Reading the interface of a minibinder against PqqD

The target is coenzyme PQQ synthesis protein D (PqqD) from Clostridium.

Target sequence: MNKSNDFKIKLNLNCEVIRNLEIDDADIDGEKVMMDIENGKYYALNEVGSKIWELTKDKIKINDIINVLLSEYEVGEEQCRESTMNFIERLYNDDLIKIA

Starting minibinder, 84 residues: RRRRPREFSDDDPDGGFILVMSLKDAADLLVTDFGVPPDGAHALVDARRQGASRAERRRYARRFFRLVGREGLRRVRAAMRARQ

This is the structural model for those sequences.
Amino acid sequence: MNKSNDFKIKLNLNCEVIRNLEIDDADIDGEKVMMDIENGKYYALNEVGSKIWELTKDKIKINDIINVLLSEYEVGEEQCRESTMNFIERLYNDDLIKIA
Amino acid sequence: RRRRPREFSDDDPDGGFILVMSLKDAADLLVTDFGVPPDGAHALVDARRQGASRAERRRYARRFFRLVGREGLRRVRAAMRARQ
Repeated sequence: MNKSNDFKIKLNLNCEVIRNLEIDDADIDGEKVMMDIENGKYYALNEVGSKIWELTKDKIKINDIINVLLSEYEVGEEQCRESTMNFIERLYNDDLIKIA
Repeated sequence: RRRRPREFSDDDPDGGFILVMSLKDAADLLVTDFGVPPDGAHALVDARRQGASRAERRRYARRFFRLVGREGLRRVRAAMRARQ
């Protein structure tokens, strides 16, 4: 638990991120799935998660991801920020996304 | 503002944007509940146990997607979503 996180930094809104291009994914009706054979995990993203994954094809600041979501969805600013940050941290901890 | 989608769940700290399952459980579900051949799941397990290279693991992942196909992946995804 703590050992797996010893090499990670705390993310904030000013961090720039980019998806790990070595991760194999597939597109199922506009929603993304990914497989991590090394760690034995299968990931399925919903519509919002898939949107974020698409935005991270190129380097992007986390705050800019949040602003795009706020412009496209009717969601509270605090909820969007909290949910997006938690989601990105999860991807980062599993090496699906990298700090650029 | 646009209409709020249900994908922002208050019950999950990440809004429910991502579902995670072990590859074994995903393969078992496809075999037992959807009749998918077990060869794909077996190949994935063998690659991990045999110390396969990153390139080999990538090829096995692509083969898994091809074997299961879009329909099988939709069924796994639907089964994951059906949790009430």

The site has three parts. Target helices carrying Val48, Cys80, Ser83 and Phe87 form a largely nonpolar surface that meets the binder's N-terminal loop. A target strand containing Tyr42 and Ala44 pairs with the binder's strand. The binder's helices cover target Met35 and Ile37, which are bordered by the acidic Glu22, Asp24, Asp29 and Glu31.

All structures and changes in binding described here are computed predictions, not measurements. Each trial mutates the working design, the best binder so far.

Problem 1. Binder loop residue Arg2 touches target Glu72, and Phe8 lies against target Val48, Tyr73, Val75, Gln79 and Cys80. Arg74, in binder helix 4, forms a salt bridge with target Asp29. Is R2Y+F8Y+R74D a gain, a loss or neutral for predicted binding?

Solution. A loss, so the starting design stays. Tyr8 adds hydrogen bonds to target Cys80 and Thr84, but Tyr2 and Asp74 make no lasting contact. Placing an acid near target Asp29 may be costly, although the three effects cannot be separated.

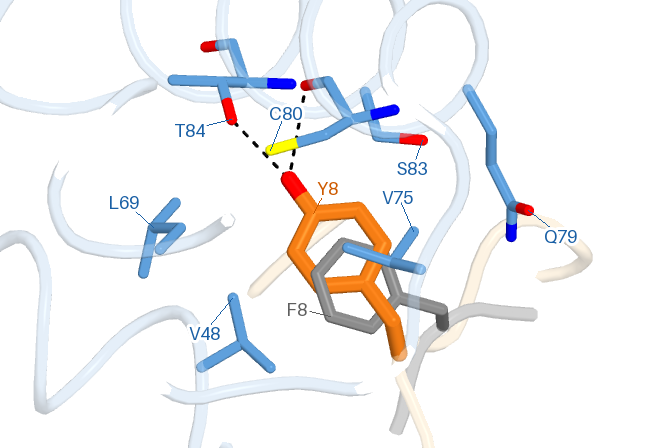
F8Y, with the old side chain gray, the new one orange, and target residues including Val48, Cys80 and Thr84 blue. Only one of the repeated predictions is pictured each time, with dashes for its possible hydrogen bonds; a bond that most other predictions lack is treated as absent in the text.

Problem 2. In the binder's loop, Glu7 touches target Asn46 and Val48 near the like-charged Glu47, and the Gly16 backbone hydrogen-bonds to Asn46. Leu73, in helix 4, touches target Ile28. Is predicted binding impaired by E7F+G16A+L73S?

Solution. Not at all; it is enhanced, and this becomes the working design. Phe7 settles among target Val48, Leu69, Tyr73, Val75, Cys80 and Ser83, taking over some contacts from binder Phe8. Ala16 meets target Val48 and Phe87, while Ser73 still touches target Ile28. Better nonpolar coverage and less charge repulsion are plausible causes, but no single mutation can be credited.

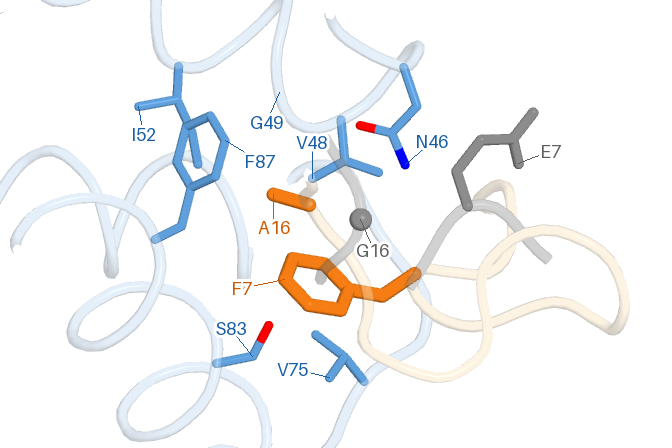
E7F+G16A near target Val48, Val75 and Phe87, with the old binder laid onto the new pose.

Problem 3. Binder Ala16 now rests on target Val48 and Phe87. Is binding predicted to be weaker or stronger with A16T?

Solution. Weaker, so Ala16 stays. Threonine keeps both contacts and adds a hydrogen bond to target Ser83. Its branched, polar side chain may fit this spot too poorly for that bond to compensate.

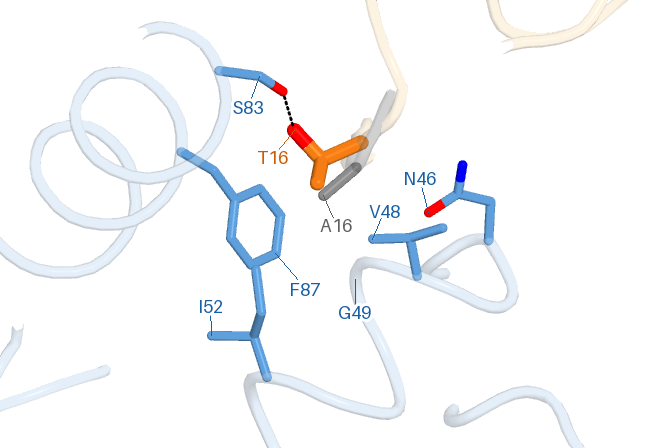
A16T beside target Val48, Ser83 and Phe87.

Problem 4. Arg77, in binder helix 4, forms a salt bridge with target Glu31. Is any binding benefit expected from R77I?

Solution. No benefit, no harm, and Arg77 stays. Isoleucine trades the salt bridge for contact with target Val33 and Ala44, apparently an even exchange.

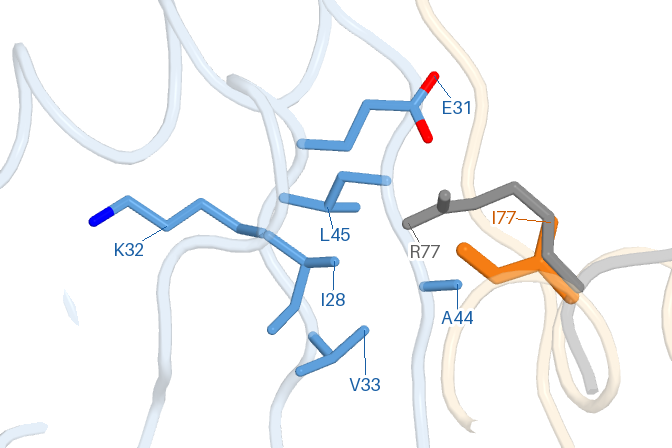
R77I near target Glu31, Val33 and Ala44.

Problem 5. In the working design, loop residue Phe17 touches target Asn46 and hydrogen-bonds to it through the backbone. Label F17E as gain, loss or neutral for predicted binding.

Solution. Gain, and Glu17 is carried forward. It meets target Asn46 just as phenylalanine does, so its contacts do not explain the result. Elsewhere, binder Val68 gains contact with target Ile28. A polar side chain may simply suit a position where the ring has little to cover.

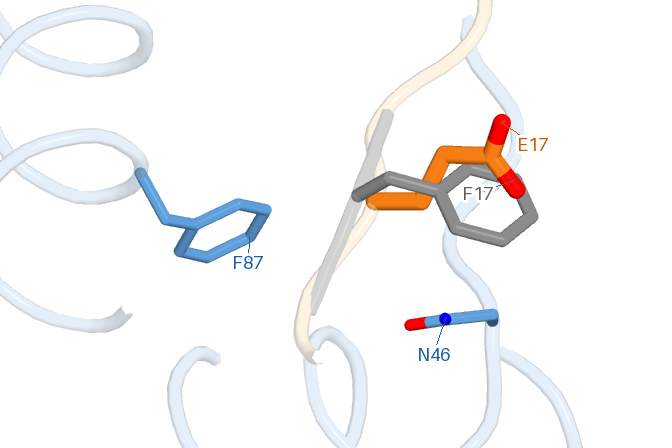
F17E with target Asn46 and Phe87.

Problem 6. Arg57, in binder helix 3, forms a salt bridge with target Glu22 and leans on target Ile37. Does R57L impair modelled binding?

Solution. No, it is greatly enhanced, and Leu57 joins the working design. Leucine keeps the Ile37 contact without the salt bridge. Other contacts shift too: binder Val68 reaches target Tyr42, and binder Arg74 bonds to the backbone of target Asp29. A nonpolar neighbor probably suits Ile37 better than a long, charged one.

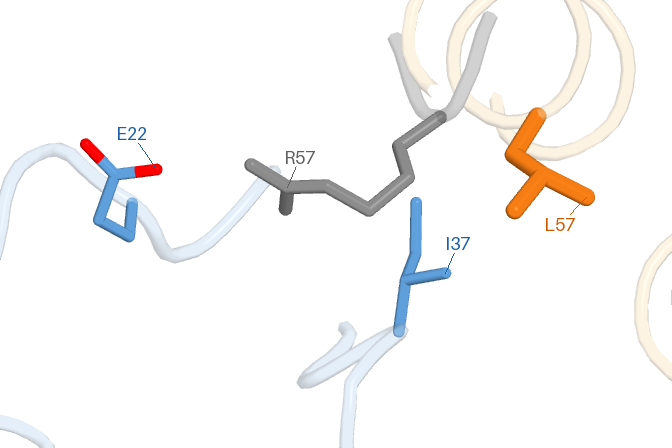
R57L with target Glu22 and Ile37.

Problem 7. Binder loop residue Asp14 hydrogen-bonds through its backbone to target Ser83. Weaker or stronger in prediction: the binder with D14S?

Solution. Neither, so Asp14 stays. Serine makes the same bond, which presumably needs no particular side chain.

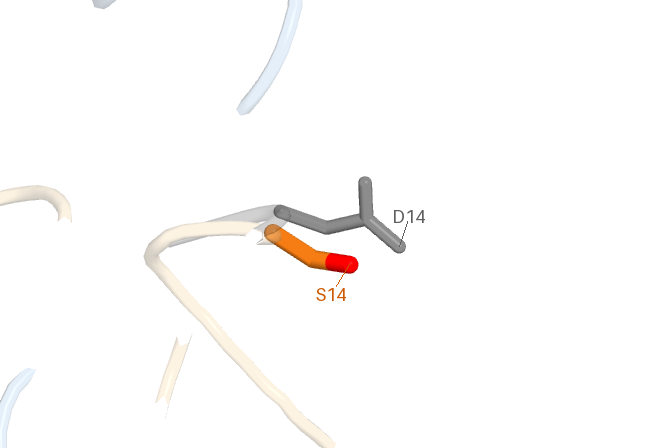
D14S, with no target residue close enough to be drawn.

Problem 8. Ala26, in binder helix 1, touches target Tyr42. Does A26M bring any predicted binding benefit?

Solution. No benefit and no harm, so Ala26 stays. Methionine also touches only Tyr42, suggesting that its extra length finds nothing more to cover.

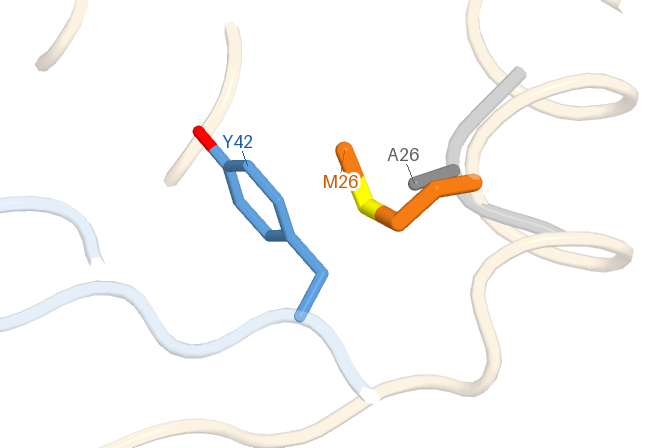
A26M beside target Tyr42.

Problem 9. Binder strand residue Leu19 pairs backbones with target Ala44. Arg54, in helix 3, forms a salt bridge with target Glu22, while Arg74 forms one with target Glu31 and bonds to target Asp29. Classify L19V+R54K+R74H as a predicted gain, loss or neutral change in binding.

Solution. Neutral, and none is kept. Val19 preserves the backbone bond, Lys54 has no stable partner, and His74 only grazes target Glu31. These salt bridges seem to contribute little, unless the mutations offset one another.

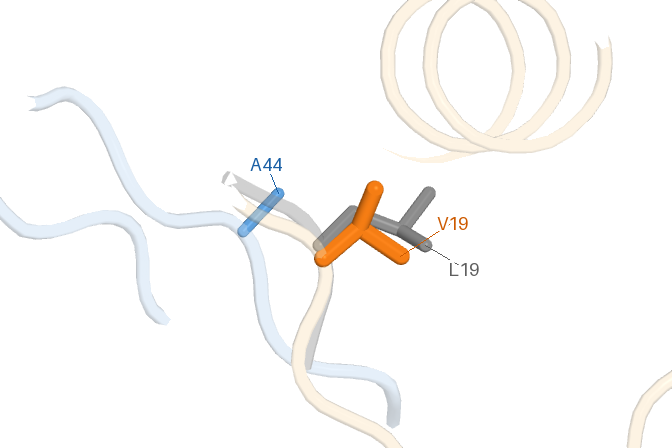
L19V opposite target Ala44.

Problem 10. Arg58, in binder helix 3, lies against target Asp24 and forms a salt bridge with it. Is computed binding impaired by R58Y?

Solution. No, it is preserved, though Arg58 stays. Tyrosine still lies against Asp24, so the charge pairing appears dispensable.

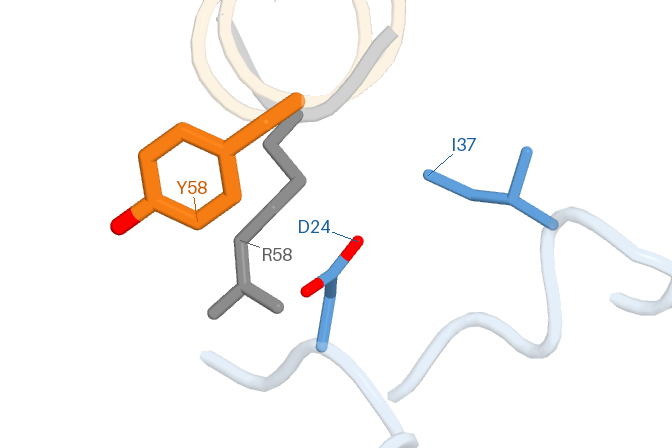
R58Y near target Asp24 and Ile37.

Problem 11. Binder Ala26 offers target Tyr42 a methyl group from helix 1. Should A26V make modelled binding weaker or stronger?

Solution. Neither, and alanine remains. Valine keeps the Tyr42 contact. As with methionine, added nonpolar bulk seems tolerated but unrewarded.

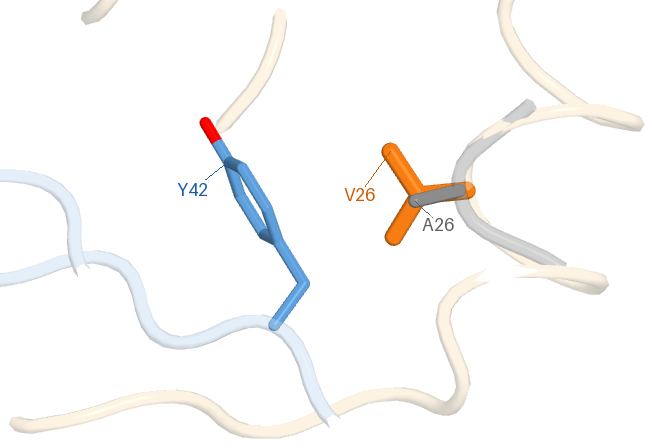
A26V beside target Tyr42.

Problem 12. Binder Phe7 occupies the patch around target Val48, Leu69 and Cys80, and binder Asp14 bonds to target Ser83. Phe64, in helix 3, covers target Met35 and Tyr42. Is there any predicted binding benefit from F7Y+D14E+F64V?

Solution. Neither benefit nor harm, so the working design stands. Tyr7 gains hydrogen bonds to target Ser83 and Thr84 but leaves Leu69. Glu14 keeps the backbone bond, and Val64 retains only target Met35. Gains and losses may cancel, or each may be small.

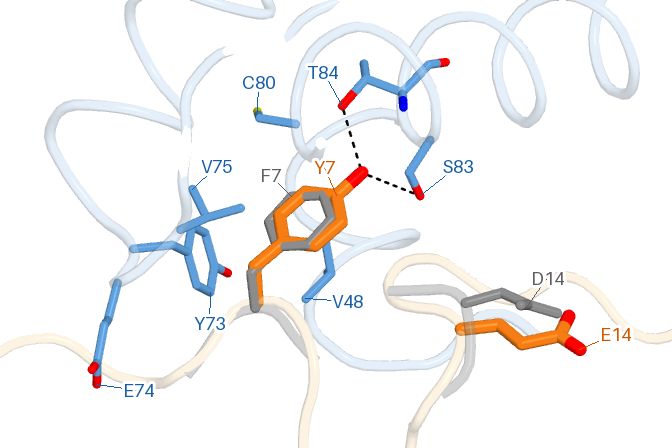
F7Y+D14E with target residues including Val48, Ser83 and Thr84.

Problem 13. Leu57, in binder helix 3, rests on target Ile37. Label L57M as gain, loss or neutral for computed binding.

Solution. Neutral, so Leu57 stays. Methionine also rests on Ile37, supporting the idea that nonpolar character matters more here than exact shape.

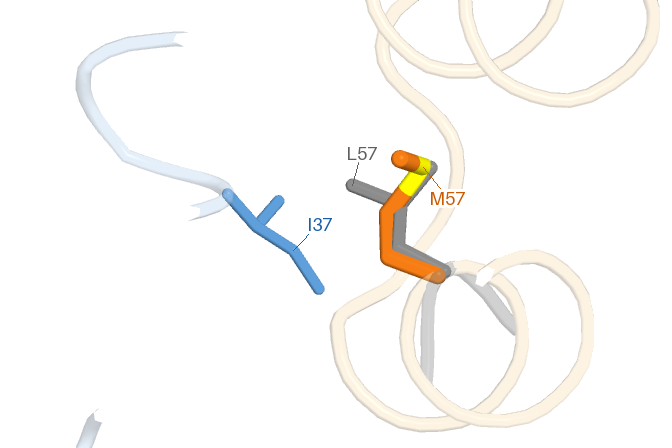
L57M beside target Ile37.

Problem 14. Binder Asp14 bonds to target Ser83, Arg62 in helix 3 has no regular target partner, and Met80 in helix 4 touches target Tyr42 and Ala44. Is D14Q+R62Y+M80I expected to impair binding?

Solution. No, predicted binding is preserved, and the working design is unchanged. Gln14 keeps the backbone bond. Tyr62 reaches target Asp24 and hydrogen-bonds to the backbone of target Asp25, while Ile80 keeps target Tyr42 but loses Ala44. The new contacts may balance the lost one.

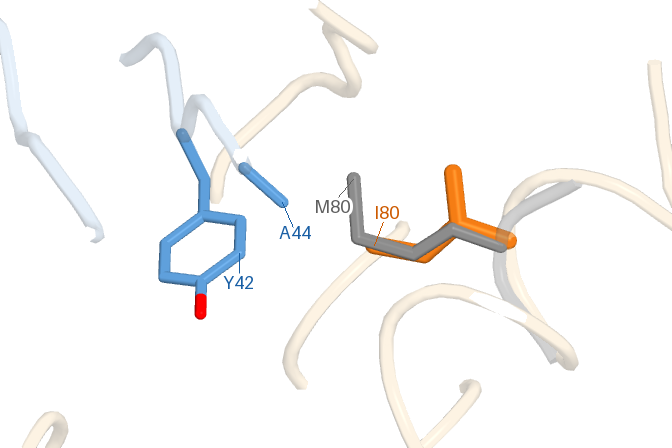
M80I with target Tyr42 and Ala44.

Problem 15. Binder loop residue Phe8 touches target Val75, Gln79 and Ser83. Strand residue Ile18 meets target Tyr43, Leu45, Phe87 and Arg90, and binder Arg54 pairs with target Glu22. Is predicted binding weaker or stronger with F8S+I18M+R54Y?

Solution. Neither, and none is adopted. Met18 extends to target Leu91 and Leu96, whereas Ser8 and Tyr54 merely brush target Gln79 and Glu22, respectively. Binder Phe7 also loses its hold on target Leu69 and Glu74. Wider contact at position 18 may compensate for a looser loop.

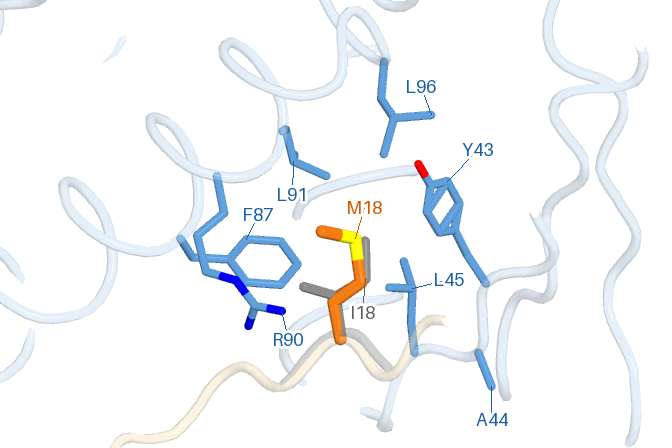
I18M among target Tyr43, Leu45, Phe87, Arg90, Leu91 and Leu96.

Problem 16. Binder strand residue Met21 shares a backbone hydrogen bond with target Tyr42. Any computed binding benefit from M21I?

Solution. No benefit, no harm, and Met21 stays. Isoleucine keeps the bond, suggesting that this position works mainly through its backbone.

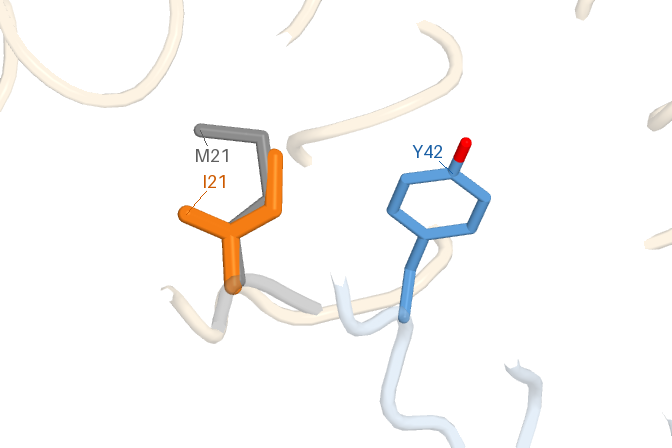
M21I opposite target Tyr42.

The best design overall comes from trial 6 and carries E7F+G16A+F17E+R57L+L73S. It is predicted to bind far better than the starting design, and its interface is modelled with confidence.

Final sequence: RRRRPRFFSDDDPDGAEILVMSLKDAADLLVTDFGVPPDGAHALVDARRQGASRAELRRYARRFFRLVGREGSRRVRAAMRARQ

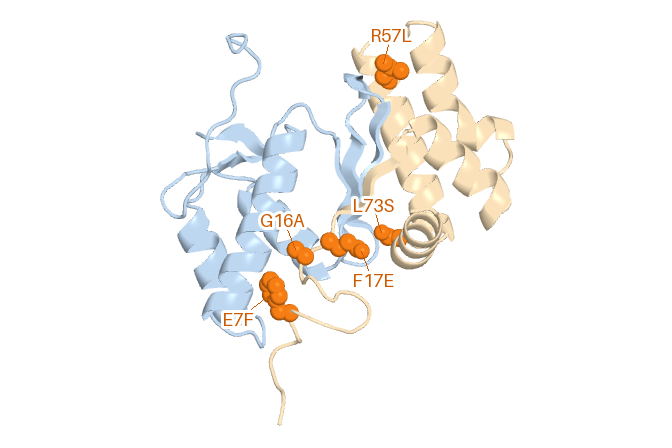
The final complex, with the target pale blue, the binder pale orange, and side chains that differ from the start as orange spheres.

The predictions favor a binder that covers this target's nonpolar patches while pairing with its strand. The clearest preference is for leucine or methionine over arginine at binder position 57, against target Ile37. In the loop, they favor glutamate over phenylalanine at 17 and alanine over threonine at 16. An aromatic ring at 7 also appears suitable, though it is tested only alongside other mutations.

Binder positions 19 and 21 supply backbone bonds and tolerate the nonpolar replacements tried. Binder Ile18, Leu23 and Phe65 provide broad nonpolar contact, although the last two are never varied. The predictions caution against R2Y+F8Y+R74D as a set, and give no reward for extra bulk at 26. They also argue against choosing a side chain merely for a salt bridge or hydrogen bond, since several bridges to the target's acidic border disappear without a net cost, and an added hydrogen bond can accompany weaker predicted binding.